# Shaping a minibinder against an Rrf2 family regulator

The target is an Rrf2 family transcriptional regulator from an unclassified Treponema, and the sequence used here may be just one domain of it. The site takes in its N-terminal tail, the helix that follows, and a loop and helix farther along the chain.

Target sequence: MVSAGTKYGLRFAVELAIRWGEGPIDAASAAKKRGIPESYLRKIASALRKTGLVAADRGQAGGYRLNLPPSSISVLDIYDALETPGSVPAGKPDPVDACWESFERELRERLGGTSLEDIARSFPEGPSDWNI

The starting minibinder has 94 residues: SGEALEIVRSVPDLDKEEVIAAGERLVRLPLTKEEVDELVEEILRRIKGASPEVVAKYEEILLYLIEAGQEQGLIDLKEASRMYKRFQAVAEAN

Predicted structure:
Amino acid sequence: MVSAGTKYGLRFAVELAIRWGEGPIDAASAAKKRGIPESYLRKIASALRKTGLVAADRGQAGGYRLNLPPSSISVLDIYDALETPGSVPAGKPDPVDACWESFERELRERLGGTSLEDIARSFPEGPSDWNI
Amino acid sequence: SGEALEIVRSVPDLDKEEVIAAGERLVRLPLTKEEVDELVEEILRRIKGASPEVVAKYEEILLYLIEAGQEQGLIDLKEASRMYKRFQAVAEAN
Repeated sequence: MVSAGTKYGLRFAVELAIRWGEGPIDAASAAKKRGIPESYLRKIASALRKTGLVAADRGQAGGYRLNLPPSSISVLDIYDALETPGSVPAGKPDPVDACWESFERELRERLGGTSLEDIARSFPEGPSDWNI
Repeated sequence: SGEALEIVRSVPDLDKEEVIAAGERLVRLPLTKEEVDELVEEILRRIKGASPEVVAKYEEILLYLIEAGQEQGLIDLKEASRMYKRFQAVAEAN
């Protein structure tokens, strides 16, 4: 399952991807565009900065940008940056735990197979070379 | 709307996966503006003096409630931002 907080984080990351190459994006502008409470967006941005996925120019007041091209950042990268690791059952293999591990592996494979570029191409504001 | 309040009251007893499932049920409920406001007030009351773990669970539920309110046209971004800022202020006061 993907939490609401992570879905908000993905909205922010996708906004940065849509505007890739346009320079740093103002936090308030990104928040307004994607319907994210601004103080929560700043919490998201802090988490993404810690992983190196996002950079802030002149601190948080200057704006945010991706550190990598959108094609190089997966939904899984965002998920892992924002989700607290789930509990790992200690010590013993249990068939129920193995079932859950299998579901989690499938989720991770799907998230890893989708880039921020893939999502950004669905938006009309994307770079013109994406709208063919 | 009784289901929405039951969800909010249950939150401290839920594990992480159950909080997400509860939040997704909340998004599906037809709510009024008044119900959204009342649920926010209930969340704020329940996090006062609560452990960081309980506060984090309620943060998730609040984000789902805000999503539901925005999606159903009950609150705008300005209201959503005020709701989250109020939450943050109470949590920081703990």

All structures and changes in binding described here are computed predictions, unconfirmed by measurement. Each step swaps one or two binder residues and is compared with the working design, the best one up to that point.

## The helix bearing target Ser39, Tyr40 and Lys43

The first step, Y84F, is predicted to be damaging. Tyr84, in the binder's fifth helix, packs against target Ser39 and Tyr40. Phenylalanine keeps the ring and drops the hydroxyl, yet the model cannot place the variant with confidence. The hydroxyl has no evident hydrogen bond to the target, so the contacts leave this unexplained. Tyr84 stays.

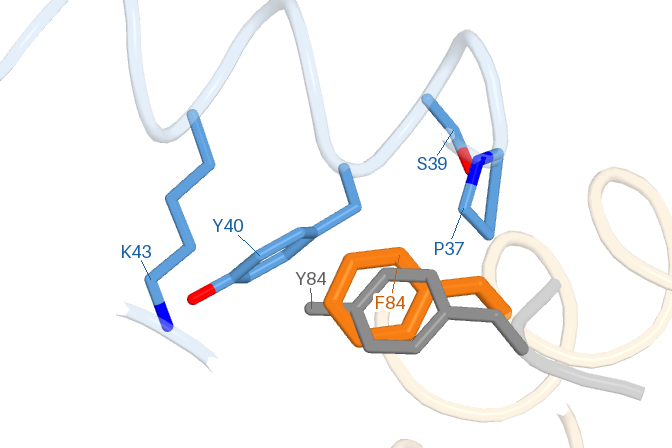
Y84F beside target Pro37, Ser39, Tyr40 and Lys43, with the old side chain gray, the new one orange and target residues blue. Here and below, any dashes link polar atoms that lie close in one sampled model; the discussion ignores those that don't recur across predictions.

With Y84H, the binder is far less likely to bind, by the model, and again has no reliable pose. Histidine's smaller, more polar ring may cover target Ser39 and Tyr40 less well than a six-membered one. The swap is dropped.

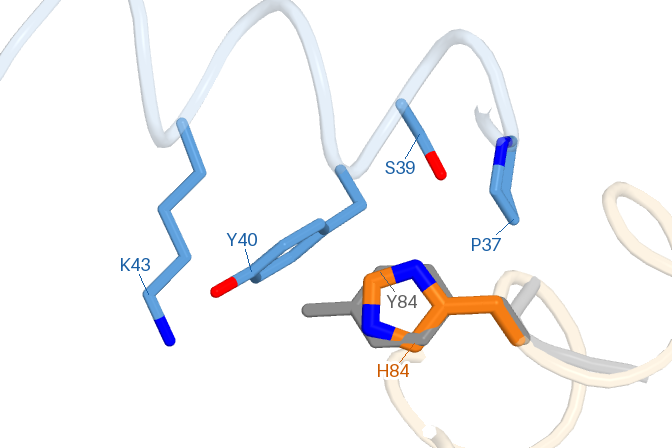
Y84H, laid onto the earlier design's pose, near target Ser39 and Tyr40.

Pairing E59Q with Q88N is predicted to be severely damaging. Glu59, in the binder's fourth helix, forms a salt bridge with target Lys43, while binder Gln88 only grazes target Ser39. Losing the charge is a plausible cause, but the pose is uncertain and the swaps cannot be judged separately. Neither is kept.

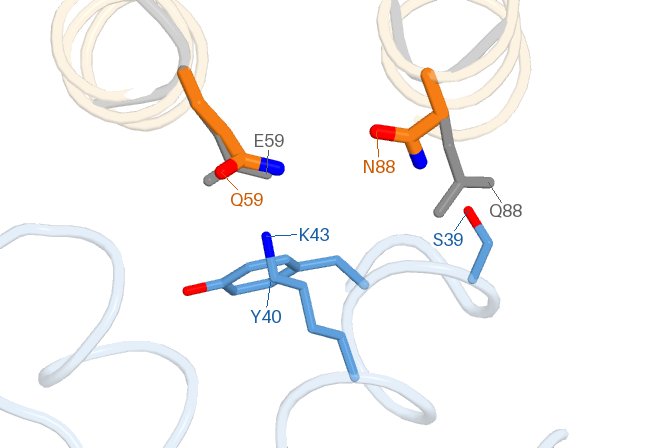
E59Q and Q88N, laid onto the earlier design's pose, near target Ser39, Tyr40 and Lys43.

## The target's N-terminal tail and neighboring surface

The swap E24Y makes the design more likely to bind, by the model. Glu24, in the binder's second helix, hardly reaches target Met1 and Val2. Tyrosine packs on Met1 and hydrogen-bonds to the Val2 backbone, suiting a tail that offers both greasy side chains and exposed peptide groups. Binder Tyr64 also gains a bond to that backbone, although binder Gln70 loses one to target Tyr8. Tyr24 joins the working design.

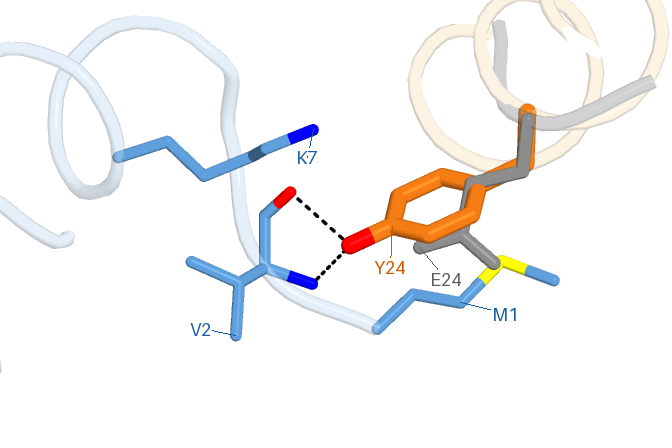
E24Y beside target Met1, Val2 and Lys7.

Together, I20Y and L63Y are predicted to be highly damaging. Binder Ile20 lies against target Met1 and Ser3, and binder Leu63 against target Ala4, Tyr8 and Tyr40. No dependable pose emerges with the tyrosines, and either bulky ring could be crowding an already occupied space. Both are discarded.

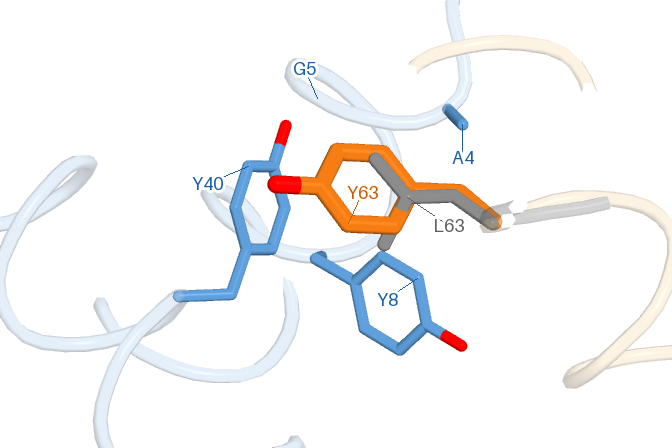
L63Y, laid onto the earlier design's pose, among target Ala4, Gly5, Tyr8 and Tyr40.

The next step combines I20M and Q70E, leaving the design much less likely to bind, by the model. Methionine replaces the branched side chain on the target's tail. Glutamate replaces an amide that hydrogen-bonds to the backbone of target Gly35, and cannot donate a hydrogen bond as glutamine can. Without a trustworthy pose, the responsible swap is unclear, and the working design stands.

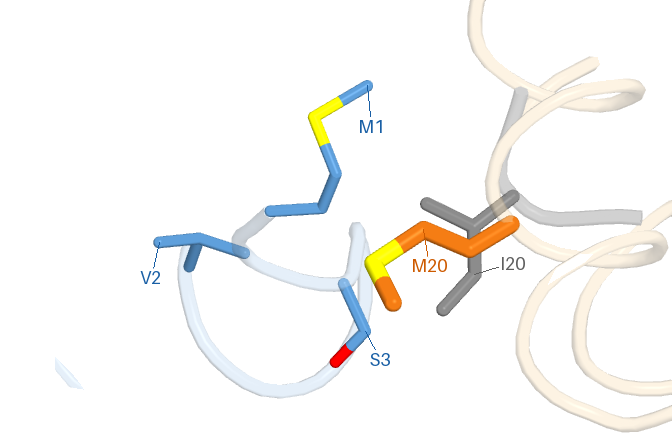
I20M beside target Met1, Val2 and Ser3.

## Around target Pro37

Repeated with Tyr24 present, Y84F is again predicted to be damaging. Phenylalanine still packs on target Ser39 and Tyr40 but loses tyrosine's contact with Pro37. Binder Ser81 gains a bond to the backbone of target Glu38, while binder Gln70 loses its bond to target Gly35. A small shift along this loop may account for the cost, and tyrosine is retained.

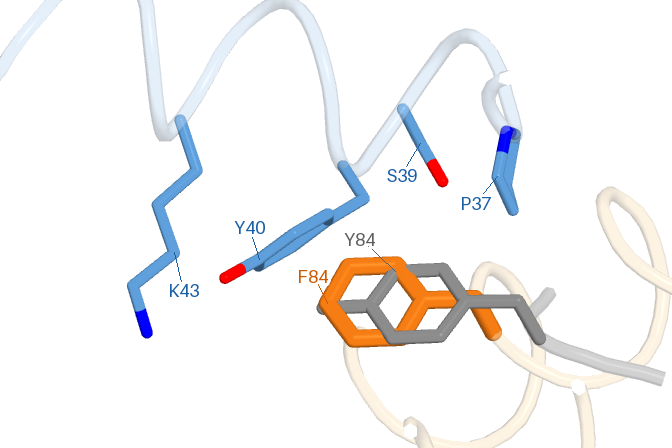
Y84F beside target Pro37, Ser39, Tyr40 and Lys43.

The model predicts S81D to be advantageous. Ser81, in the binder's fifth helix, merely brushes target Pro37 and Glu38. Aspartate packs on Pro37 and hydrogen-bonds to the backbone of Glu38 and Ser39, as well as to the Ser39 side chain. Backbone NH groups at the start of a helix lack their usual partners, so the carboxylate probably caps this target helix. Binder Tyr84 loses touch with Pro37 and binder Gln88 gives up a bond to Ser39, but Asp81 is carried forward.

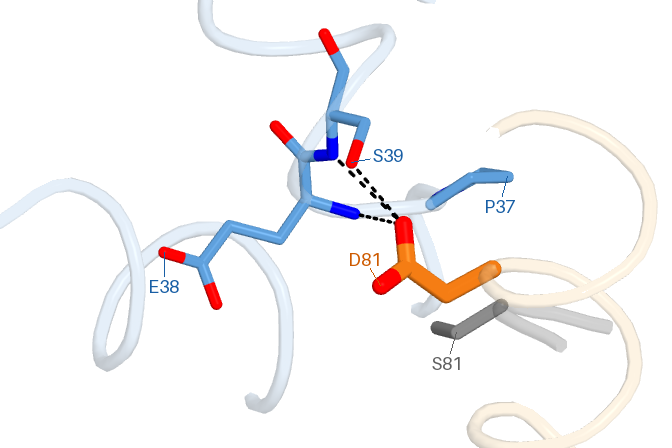
S81D beside target Pro37, Glu38 and Ser39.

After L63M, the design is more likely to bind, by the model. Methionine keeps leucine's packing on target Tyr8 and Tyr40 and trades Ala4 for Pro37. Its flexible, unbranched chain may settle more easily among these rings. Binder Leu77 also gains packing on Pro37, and binder Glu59 on target Lys43. Met63 enters the working design.

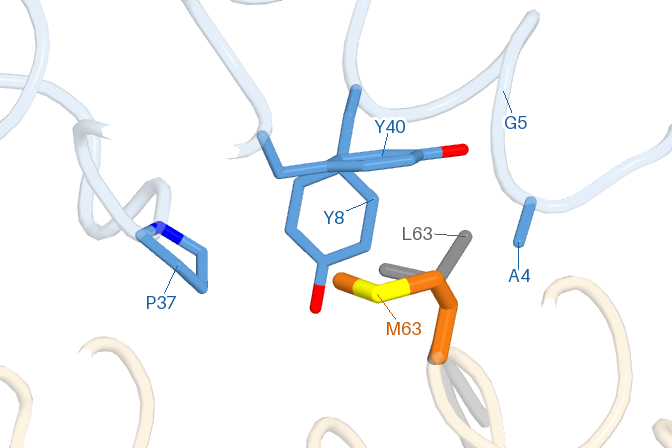
L63M among target Ala4, Gly5, Tyr8, Pro37 and Tyr40.

## Across the center and edges of the site

The swap E59H is predicted to be damaging. Glutamate both packs against target Lys43 and pairs with its charge, whereas histidine rests on target Tyr40 instead. The new ring contact apparently cannot make up for the salt bridge, so Glu59 remains.

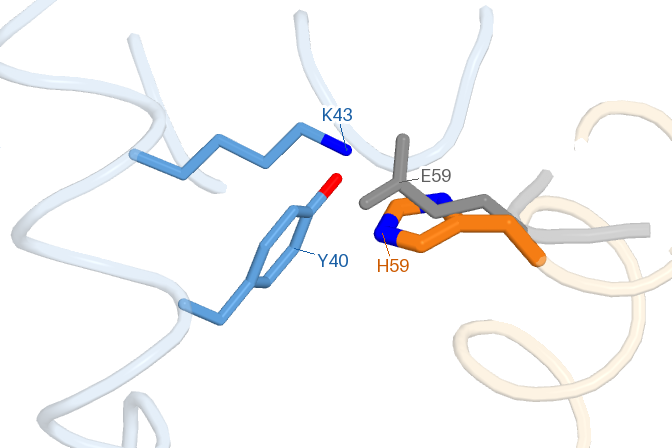
E59H beside target Tyr40 and Lys43.

Combining M63W and Y64V makes the design far less likely to bind, by the model, with no convincing pose. Tryptophan demands much more room than methionine among target Tyr8, Pro37 and Tyr40. Valine removes a ring that packs on target Ala4, along with hydrogen bonds to the Val2 and Ala4 backbone. Crowding, lost contact or both may be responsible, and the pair is set aside.

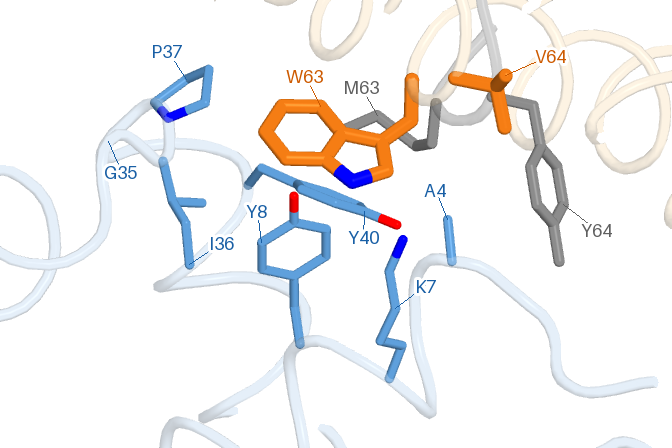
M63W and Y64V near target Ala4, Lys7, Tyr8, Pro37 and Tyr40.

Returning to glutamate with Y24E is predicted to be tolerated, with little change either way. It hydrogen-bonds to the backbone of target Met1, replacing tyrosine's packing there and its bond to Val2. Binder Ala21 loses contact with Met1, and binder Tyr64 loses its bond to target Ala4. Tyrosine's earlier advantage thus seems to depend on the surrounding design. With nothing gained, Tyr24 stays.

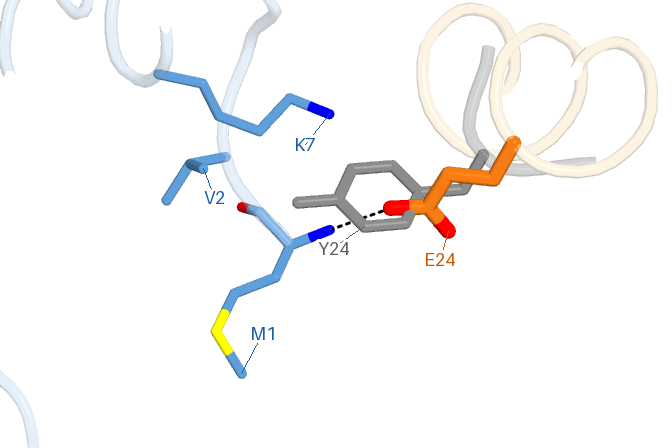
Y24E beside target Met1, Val2 and Lys7.

In the working design that now carries Asp81 and Met63, Y84F is predicted to be tolerated, leaving the outlook about the same. Both rings pack on target Ser39 and Tyr40, and tyrosine no longer has a Pro37 contact to lose. Asp81 may be steadying this region enough to make the hydroxyl dispensable. Tyr84 is kept.

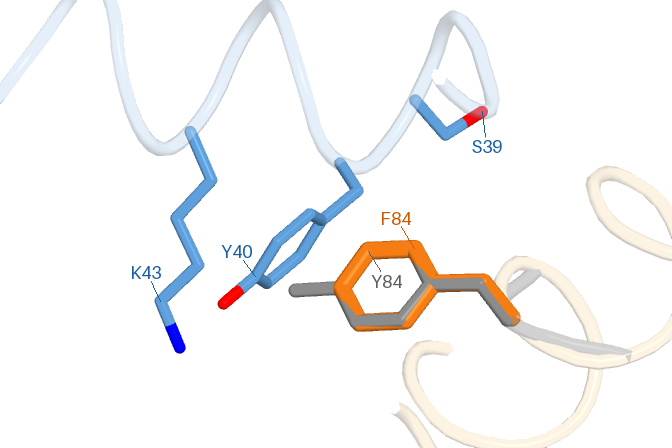
Y84F beside target Ser39, Tyr40 and Lys43.

For E59W, the predicted damage is severe, and the binder cannot be placed reliably. Tryptophan removes the charge partner of target Lys43 and adds considerable bulk. Like the glutamine and histidine variants, this suggests a need for an acid here, and Glu59 is retained.

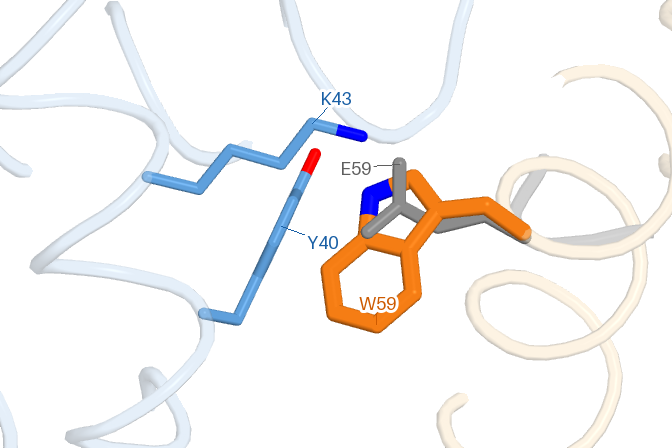
E59W beside target Tyr40 and Lys43.

With L77E, binding becomes less likely, by the model. Leu77, in the binder's fifth helix, spreads across target Lys32, Gly35, Ile36 and Pro37. Glutamate keeps only Lys32, packing on it and hydrogen-bonding to its backbone. Although binder Ile66 picks up Pro37, a charged group seems a poor cover for this largely nonpolar patch. Leucine stays.

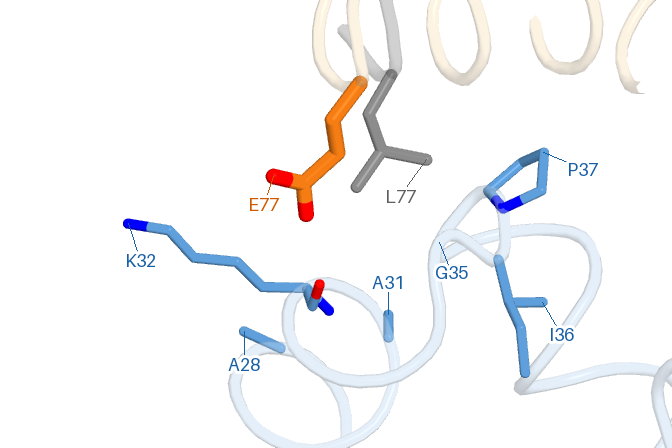
L77E near target Lys32, Gly35, Ile36 and Pro37.

## The helix bearing target Lys7, Tyr8 and Arg11

The pair Y64W and Q70R is predicted to be advantageous. Tryptophan gives up tyrosine's hydrogen bonds to the backbone of target Val2 and Ala4, but keeps the Ala4 packing and extends it to Lys7, whose long side chain suits a broad ring. Binder Gln70 only skims target Tyr8 and Gly35 by now, and arginine just skims Gly35. Binder Glu67 meanwhile gains a hydrogen bond to Tyr8 and regains a salt bridge with target Arg11. Neither swap is tested alone, so the credit belongs to the pair, and both are kept.

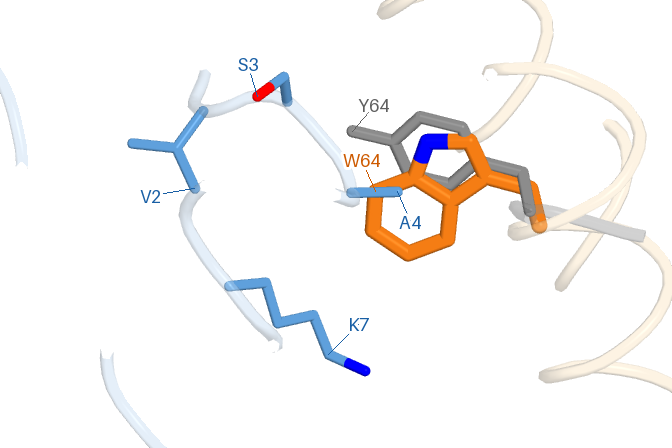
Y64W beside target Val2, Ser3, Ala4 and Lys7.

The shortening swap E67D is predicted to be tolerated, with no clear gain or loss. Glutamate forms salt bridges with target Lys7 and Arg11 and hydrogen-bonds to Tyr8. Aspartate holds Lys7 and Tyr8 but loses Arg11, suggesting that this bridge is dispensable while the other contacts remain. Glu67 stays.

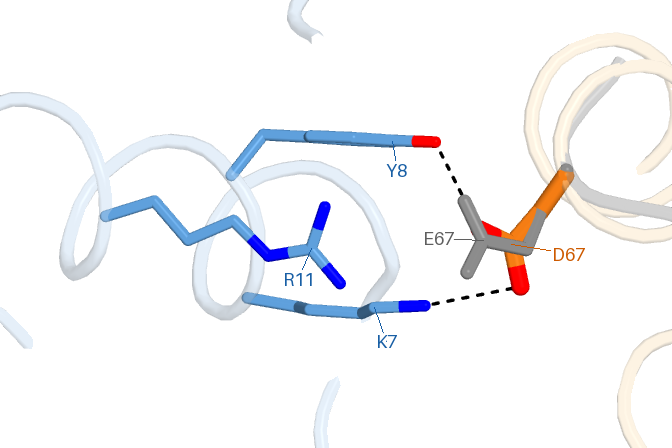
E67D beside target Lys7, Tyr8 and Arg11.

## The whole interface

The best design overall carries E24Y, L63M, Y64W, Q70R and S81D. By the model, it is far more likely to bind than the starting design, and its interface is predicted with confidence.

Its sequence is: SGEALEIVRSVPDLDKEEVIAAGYRLVRLPLTKEEVDELVEEILRRIKGASPEVVAKYEEILMWLIEAGREQGLIDLKEADRMYKRFQAVAEAN

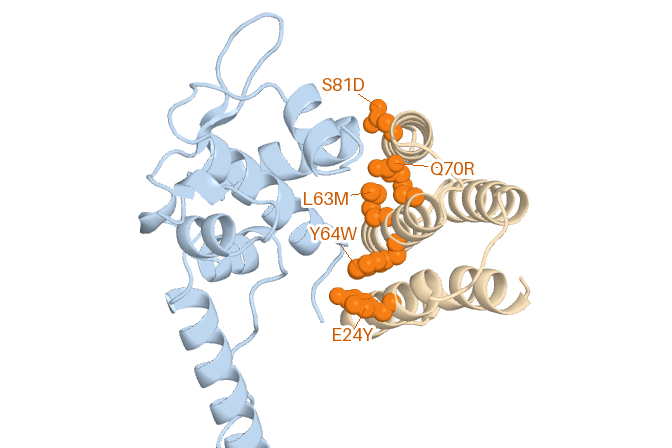
The final complex, with the target pale blue, the binder pale orange and side chains that differ from the start as orange spheres.

The predictions favor a nonpolar center with well-placed acids around it. On the binder, that means flexible Met63 among target Tyr8, Pro37 and Tyr40, Leu77 over the target's Gly35 to Pro37 loop, and a tyrosine ring at position 84 against target Ser39 and Tyr40, where phenylalanine serves only in some settings. Binder Trp64, favored together with Arg70, covers target Ala4 and Lys7.

The favored acids are binder Glu59 opposite target Lys43, binder Asp81 at the helix beginning with target Glu38, and either glutamate or aspartate at binder position 67, facing target Lys7 and Tyr8. Along the target's tail, binder Ile20 supplies packing and Glu60 bonds to the Ala4 backbone, while position 24 can take tyrosine or glutamate once the rest is in place.

The predictions argue against removing the charge at binder position 59, putting glutamate at 77, or using histidine at 84. Large aromatics at 63 also look unfavorable, though they appear only in paired swaps.